The target, an HTH luxR-type domain-containing protein from Anaerolineaceae: MTQSCLQTTHRNSTLSPAKKTTLTRRQYQCLQLTAAGLTANAIAHRLEISERMVRAHLRDARLRLDARSTAEAVYLALKQNLLE

The starting binder, an antibody Fv: VH: QVQLVQSGAEVKKPGESVKVSCKASGYTFTDYEMHWVRQAPGQGLEWMGWIILKDGSTQYNEKFKGRVTITADKSTSTAYMELSSLRSEDTAVYYCARDDRTPFYWGQGTTVTVSS VL: DIQMTQSPSSLSASVGDRVTITCKASQNILNFAAWYQQKPGKAPKLLISSPSTLASGVPSRFSGSGSGTDFTLTISSLQPEDFATYFCQQGLLTRLTFGQGTKVEIK

The two are predicted to dock like this:
């Protein structure tokens, strides 16, 4: 996945208050299953969606969490009680 | 505060169509998917379909394929469900529901009565 | 499609009773199950998701357990306001499926 789309976000610590992050059901499922060690392919089979869709949901979850990697997205989601 | 407000009750004759609206407020409309679910009197809940508001793509329960159309108007944050070729067994309460990780938020329901 | 089979379809109980409702999925849905309460004329209300996480504002007498194919909703001490119909739901797939419902009535 060529996710290096440069949505250039300059980290400005006080530009706006952190909005409480919400995930869609699919974003949550994909992120939760990634945290459980499933590959994108395995997630796709389990959820009966395409691998492309799994990668899109993970990308959107990273964007909502302001995470630079899926590992960071899992960490941030756990810290915010968005995963189990 | 998330709210889903549905259009009022409808009385229809067999063979007609009904279009139920669901106006969303309290959140960014395109951030979530929307389901339509119905419940016939004394019966359980039956999934009709959903729409991905971000791109307008839909999936339908095969039971209703060809009769159900789910659409949305992003400018008014309103989703619609149209059911055509109505039959008496389509008498039900129709709900919209926002797909969410934690709670689904449900509209108040729209009673559709199909009678001759 | 994933079928959700609830048991029992109805029950009568007294205030203070422990009530247990079960739901069996026709295939493994991991932890993607939820429980709803519905009173006549009202939309379903989420009680529990994932399948043991209590929704905000839901009394602690409600609890959920299970994983895979077997899920349980428990009301530890039934209250007058708990007379309602209860539904389980699978949320693993895009298409949602619901149990047929369990009506809880006062004896």
């Amino acid at each position: 996945m060529t996710q290096s789309c440069l949505q250039t976000t300059h980290r400005n610590s006080t530009l706006s208050p952190a909005k409480k992050t919400t995930l869609t059901r699919r974003q949550y499922q994909c992120l939760q299953l990634t945290a459980a060690g499933l590959t994108a392919n395995a997630i796709a089979h389990r959820l009966e969606i395409s691998e492309r869709m799994v990668r899109a949901h993970l990308r959107d979850a990273r964007l909502r969490l302001d995470a630079r990697s899926t590992a960071e997205a899992v960490y941030l989601a756990l810290k915010q009680n968005l995963l189990e | 505060q998330v709210q889903l407000v549905q259009s009022g009750a409808e009385v229809k004759k067999p063979g007609e169509s009904v279009k139920v609206s669901c106006k969303a407020s309290g959140y960014t409309f395109t951030d979530y998917e929307m389901h339509w679910v119905r419940q016939a009197p004394g019966q359980g809940l039956e999934w009709m379909g959903w729409i991905i508001l971000k791109d307008g793509s839909t999936q339908y329960n095969e039971k209703f394929k060809g009769r159900v159309t789910i659409t949305a108007d992003k400018s008014t944050s309103t989703a619609y469900m149209e059911l055509s070729s109505l039959r008496s067994e389509d008498t039900a309460v129709y709900y919209c529901a926002r797909d969410d990780r934690t709670p689904f938020y449900w509209g108040q329901g729209t009673t559709v009565t199909v009678s001759s | 499609d994933i079928q959700m089979t609830q048991s029992p379809s109805s029950l009568s109980a007294s205030v203070g009773d422990r009530v247990t409702i079960t739901c069996k999925a026709s295939q493994n849905i991991l932890n993607f199950a939820a429980w709803y309460q519905q009173k006549p004329g009202k939309a379903p209300k989420l009680l529990i998701s994932s399948p043991s996480t209590l929704a905000s504002g839901v009394p602690s007498r409600f609890s959920g357990s299970g994983s895979g194919t077997d899920f349980t909703l428990t009301i530890s001490s039934l209250q007058p306001e708990d007379f309602a119909t209860y539904f389980c739901q699978q949320g693993l797939l895009t298409r949602l499926t619901f149990g047929q419902g369990t009506k809880v009535e006062i004896k």

The site is largely helical and mixes charged residues (Arg25, Arg26, Arg46, Arg64, Glu84) with greasier ones (Tyr28, Leu33, Leu47). HC and LC mark the binder's heavy and light chains, each numbered sequentially, and residues without either label belong to the target. Nothing here has been assayed: all structures and effects on binding are computed.

## Candidate 1: HC R101Y and LC L30W

HC Arg101, in CDR-H3, rests against Tyr28 and Leu82, hydrogen-bonds to the Leu82 backbone and forms a salt bridge with Glu84. LC Leu30, in CDR-L1, leans on Arg46. Swapping in tyrosine and tryptophan loosens the predicted grip.

HC Tyr101 keeps all but the salt bridge. LC Trp30 adds Leu33 and LC Phe32 reaches Gln32, but HC Tyr32 loses its hydrogen bond to Thr22. Either swap could be responsible.

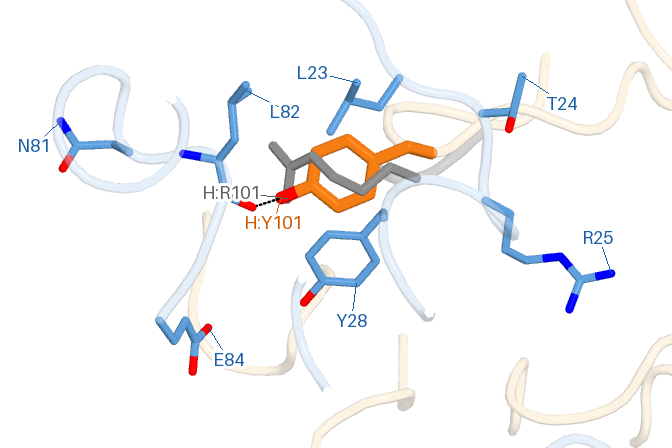
HC R101Y near Tyr28, Leu82 and Glu84, with the old side chain gray, the new one orange and target residues blue. Here and below, any dashes link polar atoms that lie close in one sampled model; some don't hold up in repeat predictions, and the text doesn't count them.

## Candidate 2: LC L93I

LC Leu93, in CDR-L3, lies against Leu47 and Glu48 while its backbone hydrogen-bonds to Arg25. One would expect the isoleucine variant to bind more weakly than the working design.

No reliable pose emerges. Isoleucine branches closer to the backbone, which may crowd this loop.

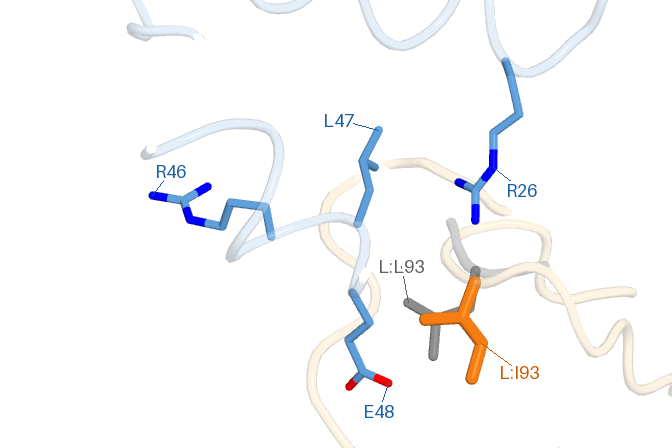
LC L93I beside Leu47 and Glu48.

## Candidate 3: HC R101E

This swap reverses the charge of the arginine that touches Tyr28, Leu82 and Glu84. Predicted affinity stays about where it was, and HC Arg101 remains.

The binder shifts. HC Glu101 keeps only Tyr28, while HC Asp100 gains a backbone-to-backbone hydrogen bond with Arg25, perhaps compensating. The salt bridge from this position appears dispensable.

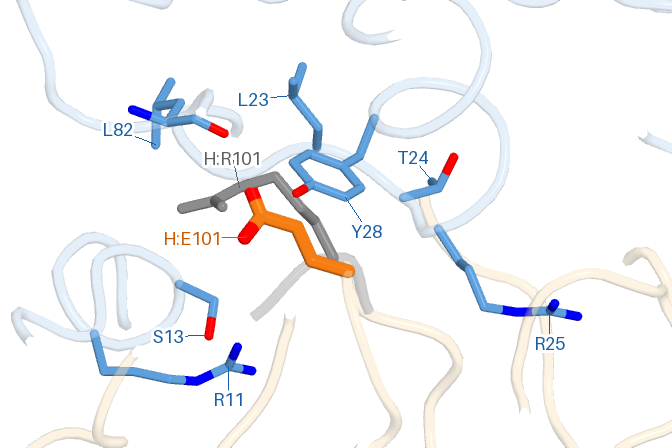
HC R101E near Arg25, Tyr28 and Leu82, with the old binder laid onto the new pose.

## Candidate 4: HC D99W and LC N28E

HC Asp99, in CDR-H3, sits against Arg25 in a salt bridge. LC Asn28, in CDR-L1, only grazes Arg46. Together, the swaps greatly loosen the modelled grip.

The variant has no dependable pose. Replacing Arg25's acidic partner with a bulky ring is a plausible cause, though the LC swap may contribute.

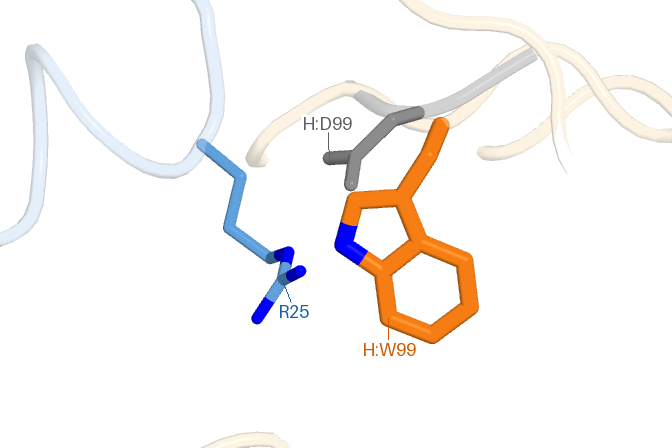
HC D99W beside Arg25, with the variant laid onto the earlier design's pose.

## Candidate 5: LC L92G

LC Leu92 touches Leu47, and its backbone hydrogen-bonds to Arg26 and Gln29. One would expect the glycine variant to bind far more weakly.

Its placement becomes uncertain. Glycine removes a hydrophobic side chain and adds flexibility, probably unsettling a loop that binds through its backbone.

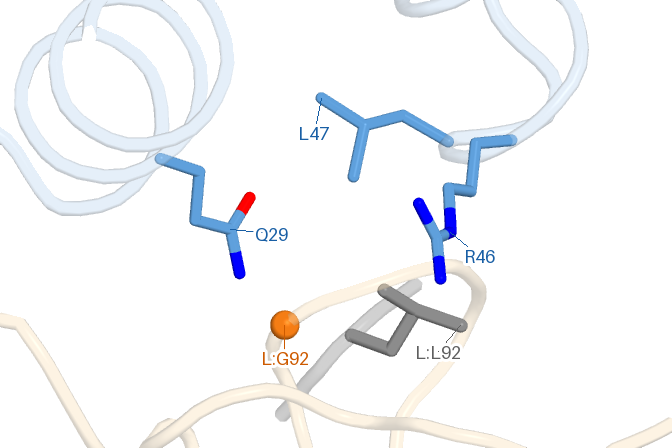
LC L92G near Gln29 and Leu47.

## Candidate 6: HC Y32E and HC D99Q

HC Tyr32, in CDR-H1, hydrogen-bonds to Thr22 and rests on Thr24, while HC Asp99 pairs with Arg25. With both swaps, predicted affinity falls sharply.

No trustworthy pose results. Glutamine cannot form a salt bridge and glutamate lacks tyrosine's flat ring, so either loss could matter.

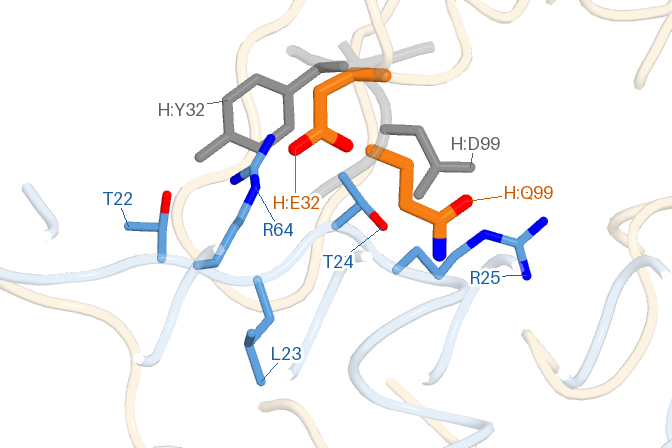
HC Y32E and HC D99Q near Thr22, Thr24 and Arg25.

## Candidate 7: HC R101L and LC F32M

HC Arg101 touches Tyr28, Leu82 and Glu84. LC Phe32, in CDR-L1, lies across Tyr28, Gln29 and Leu33. These swaps leave the computed grip much looser.

Again the binder cannot be placed reliably. Since HC position 101 tolerates glutamate, suspicion leans toward losing the rigid phenylalanine ring, but neither swap is tried alone.

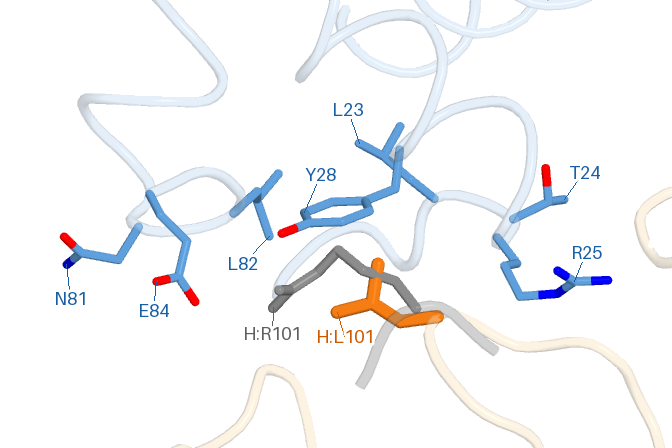
HC R101L near Tyr28, Leu82 and Glu84.

## Candidate 8: HC D31F and LC T53R

HC Asp31, in CDR-H1, hydrogen-bonds to Arg64 through its backbone. LC Thr53, in CDR-L2, hydrogen-bonds to Glu84. One would expect this variant to bind more tightly, and it becomes the working design.

HC Phe31 keeps the backbone bond and lays its ring against Arg64. LC Arg53 forms a salt bridge with Glu84 and hydrogen-bonds to the backbones of Asn81 and Leu83. A long, positive side chain seems well suited to the target's acidic end, though either swap could supply the gain.

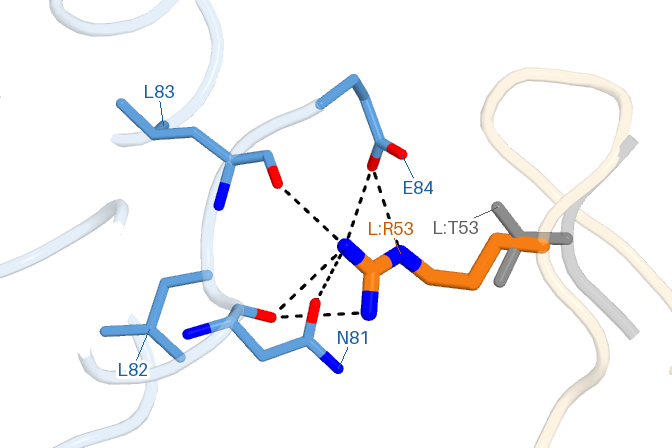
LC T53R near Asn81, Leu83 and Glu84.

## Candidate 9: HC F31G and LC R53S

These swaps shrink the residues that now touch Arg64 and the stretch from Asn81 to Glu84. Predicted affinity falls, so HC Phe31 and LC Arg53 stay.

HC Gly31 retains only the backbone bond, LC Ser53 only a hydrogen bond to Glu84, and HC Asp99 lies less snugly against Arg25. New hydrogen bonds from HC Tyr32 to Arg64 and HC Arg101 to Leu23 apparently cannot compensate.

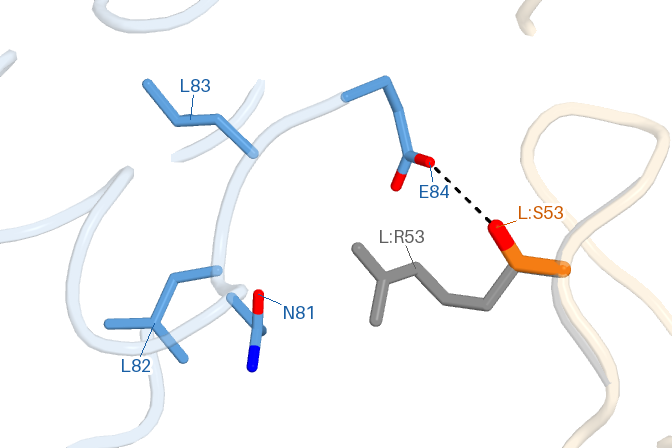
LC R53S near Asn81, Leu83 and Glu84.

## Candidate 10: LC N28W

LC Asn28 has no consistent target contact in the working design. Swapping it for tryptophan loosens the predicted grip.

The ring reaches Leu33 and Arg46, and LC Phe32 picks up Gln32. However, HC Tyr32 leaves Thr24 and LC Thr94 loses a backbone hydrogen bond to Arg25. In this setting, the losses may outweigh the added packing.

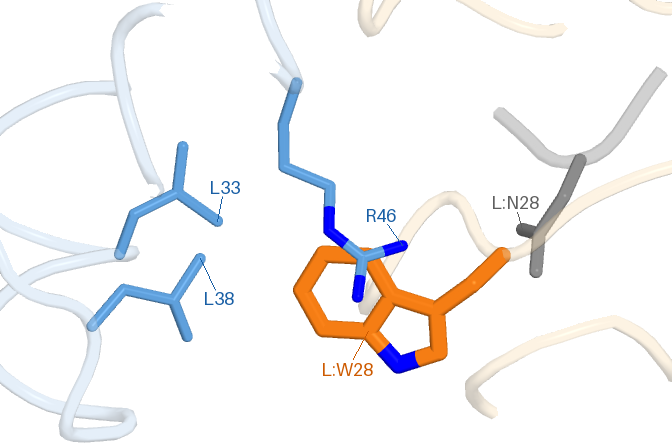
LC N28W near Leu33, Leu38 and Arg46.

## Candidate 11: LC L96I

LC Leu96, in CDR-L3, just brushes Arg25. One would expect the isoleucine variant to bind about as tightly, and the working design keeps leucine.

Isoleucine's contact is equally faint, so side-chain shape probably matters little here.

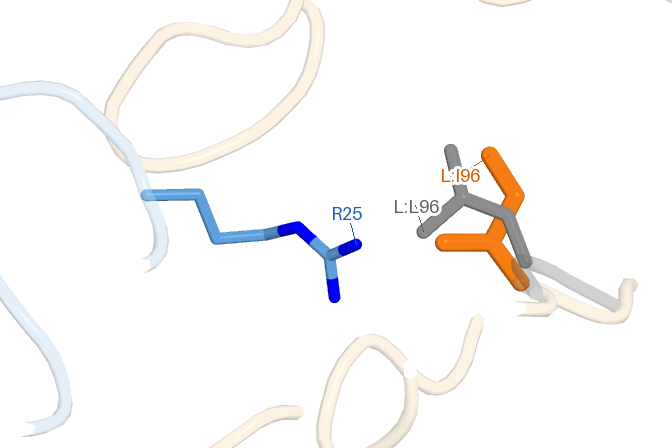
LC L96I beside Arg25.

## Candidate 12: HC D100L and LC T94G

HC Asp100 and LC Thr94 both hydrogen-bond to Arg25 through their backbones, and the threonine also bonds to Arg26. With these swaps, computed affinity drops steeply.

There is no convincing pose. Glycine removes a hydroxyl and leucine a negative charge beside these arginines, and either might also disturb its loop.

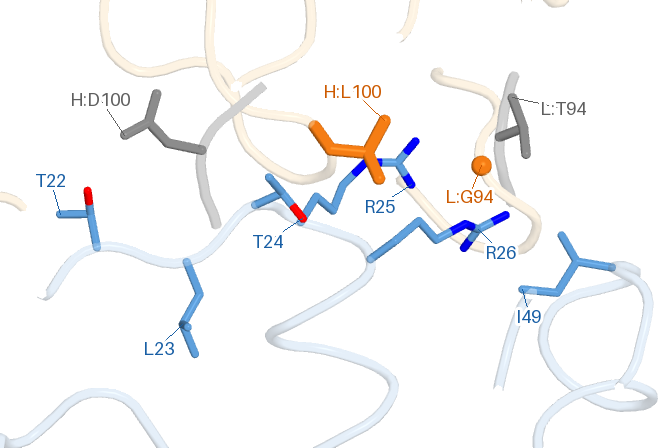
HC D100L and LC T94G near Arg25 and Arg26, with the variant laid onto the earlier design's pose.

## Candidate 13: HC K54R and HC D99S

HC Lys54, in CDR-H2, forms a salt bridge with Asp60, as HC Asp99 does with Arg25. The swaps greatly loosen the predicted grip.

HC Arg54 preserves its bridge, but HC Ser99 hardly reaches Arg25, and LC Thr94 loses its backbone bond there. Every candidate that replaces HC Asp99 fares far worse, suggesting that its charge matters, although each carries a second swap.

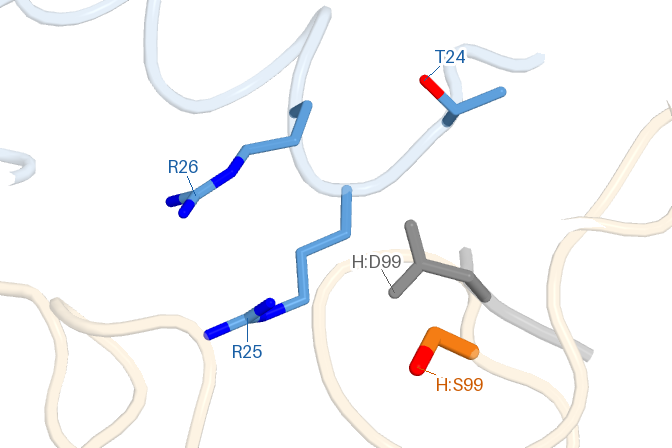
HC D99S near Thr24, Arg25 and Arg26.

## Candidate 14: LC S50P

LC Ser50, in CDR-L2, hydrogen-bonds to Tyr28 and Glu84 and nestles against the latter. One would expect the proline variant to bind more tightly, making it the working design.

LC Pro50 still touches Glu84 but gives up the hydrogen bonds, while LC Asn28 gains one to Arg46. These contacts do not readily explain the gain. Proline may stiffen the loop in a useful shape.

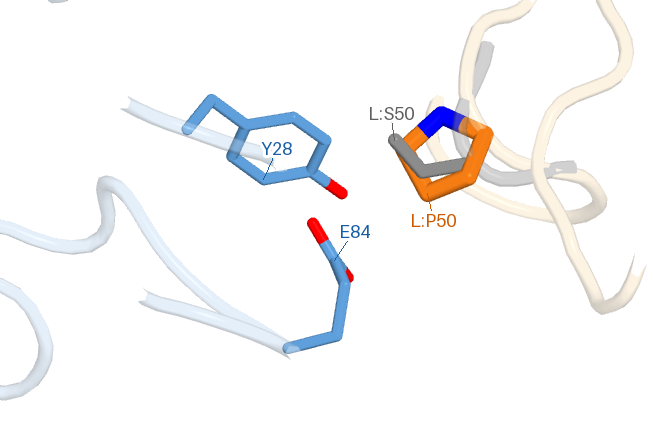
LC S50P near Tyr28 and Glu84.

## Candidate 15: LC N28I and LC F32W

LC Asn28 now hydrogen-bonds to Arg46, and LC Phe32 covers Tyr28, Gln29 and Leu33. With both swapped, predicted affinity falls.

LC Ile28 finds no lasting contact, LC Trp32 misses Leu33, and LC Arg53 loses its bond to the Leu83 backbone. The larger ring may fit less well, or the lost Arg46 bond may be to blame.

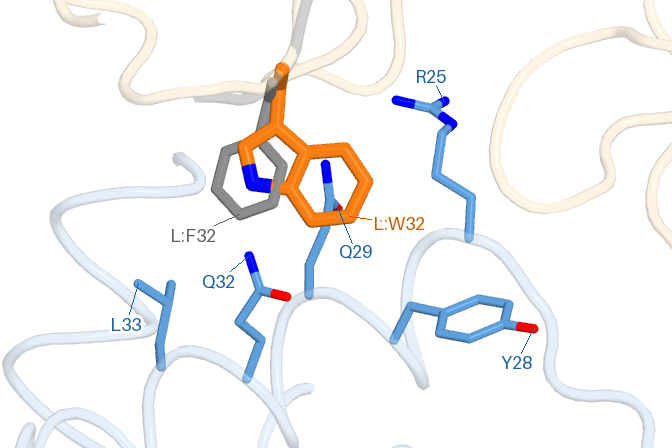
LC F32W near Tyr28, Gln29 and Leu33.

## Candidate 16: HC R101Y and LC N28W

HC Arg101 currently touches Tyr28 and pairs with Glu84, while LC Asn28 bonds to Arg46. The two aromatic swaps tighten the predicted grip, and both are kept.

The binder settles differently. HC Tyr101 lies along Leu23, Thr24, Arg25 and Tyr28, hydrogen-bonding to the Leu23 backbone and, through its own backbone, to Arg25. LC Trp28 covers Leu33, Leu38 and Arg46. HC Trp50 gains Arg25, and LC Leu30 gains Gln32 and Leu33. Meanwhile, HC Phe31 leaves Arg64 and HC Lys54 leaves Asp60.

Both swaps appear in earlier candidates predicted to bind more weakly, so context seems decisive. The rings may favor the new pose together, and LC Arg53 now supplies Glu84 with a positive partner, which candidate 1 lacks.

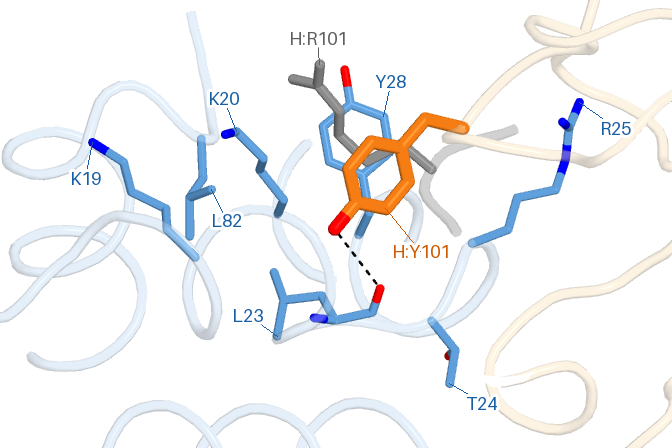
HC R101Y near Leu23, Thr24, Arg25 and Tyr28.

## What this target wants

Candidate 16 is the best overall, with a confidently modelled interface and far stronger predicted binding than the start. It carries HC D31F and R101Y, plus LC N28W, S50P and T53R.

Its sequence: VH: QVQLVQSGAEVKKPGESVKVSCKASGYTFTFYEMHWVRQAPGQGLEWMGWIILKDGSTQYNEKFKGRVTITADKSTSTAYMELSSLRSEDTAVYYCARDDYTPFYWGQGTTVTVSS VL: DIQMTQSPSSLSASVGDRVTITCKASQWILNFAAWYQQKPGKAPKLLISPPSRLASGVPSRFSGSGSGTDFTLTISSLQPEDFATYFCQQGLLTRLTFGQGTKVEIK

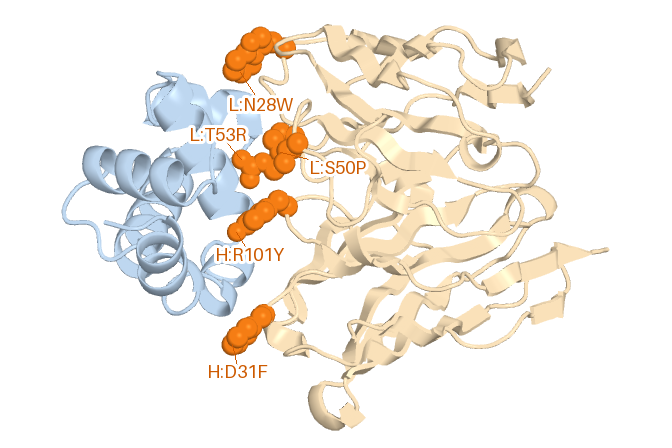
The whole final complex, with the target pale blue, the binder pale orange and side chains that differ from the start as orange spheres.

The predictions favor surrounding Arg25 with an acid at HC 99, aromatic rings at HC 50 and 101, and the backbone of LC Gly91. They favor leucines at LC 92 and 93 against Leu47, with LC Thr94 bonding to Arg26. The patch around Leu33 suits LC Phe32, LC Leu30 and, in the final combination, LC Trp28. Near Glu84, they favor proline at LC 50 and a long, positive side chain at LC 53.

They disfavor glycine at LC 92, isoleucine at LC 93 and, on evidence from paired swaps, removing HC Asp99, replacing LC Phe32 or trimming LC Thr94. HC Phe31 no longer touches the target, and HC Lys54 ends up near the like-charged Arg64, so neither looks like an anchor. Added bulk is favored only when the rest of the modelled interface can accommodate it.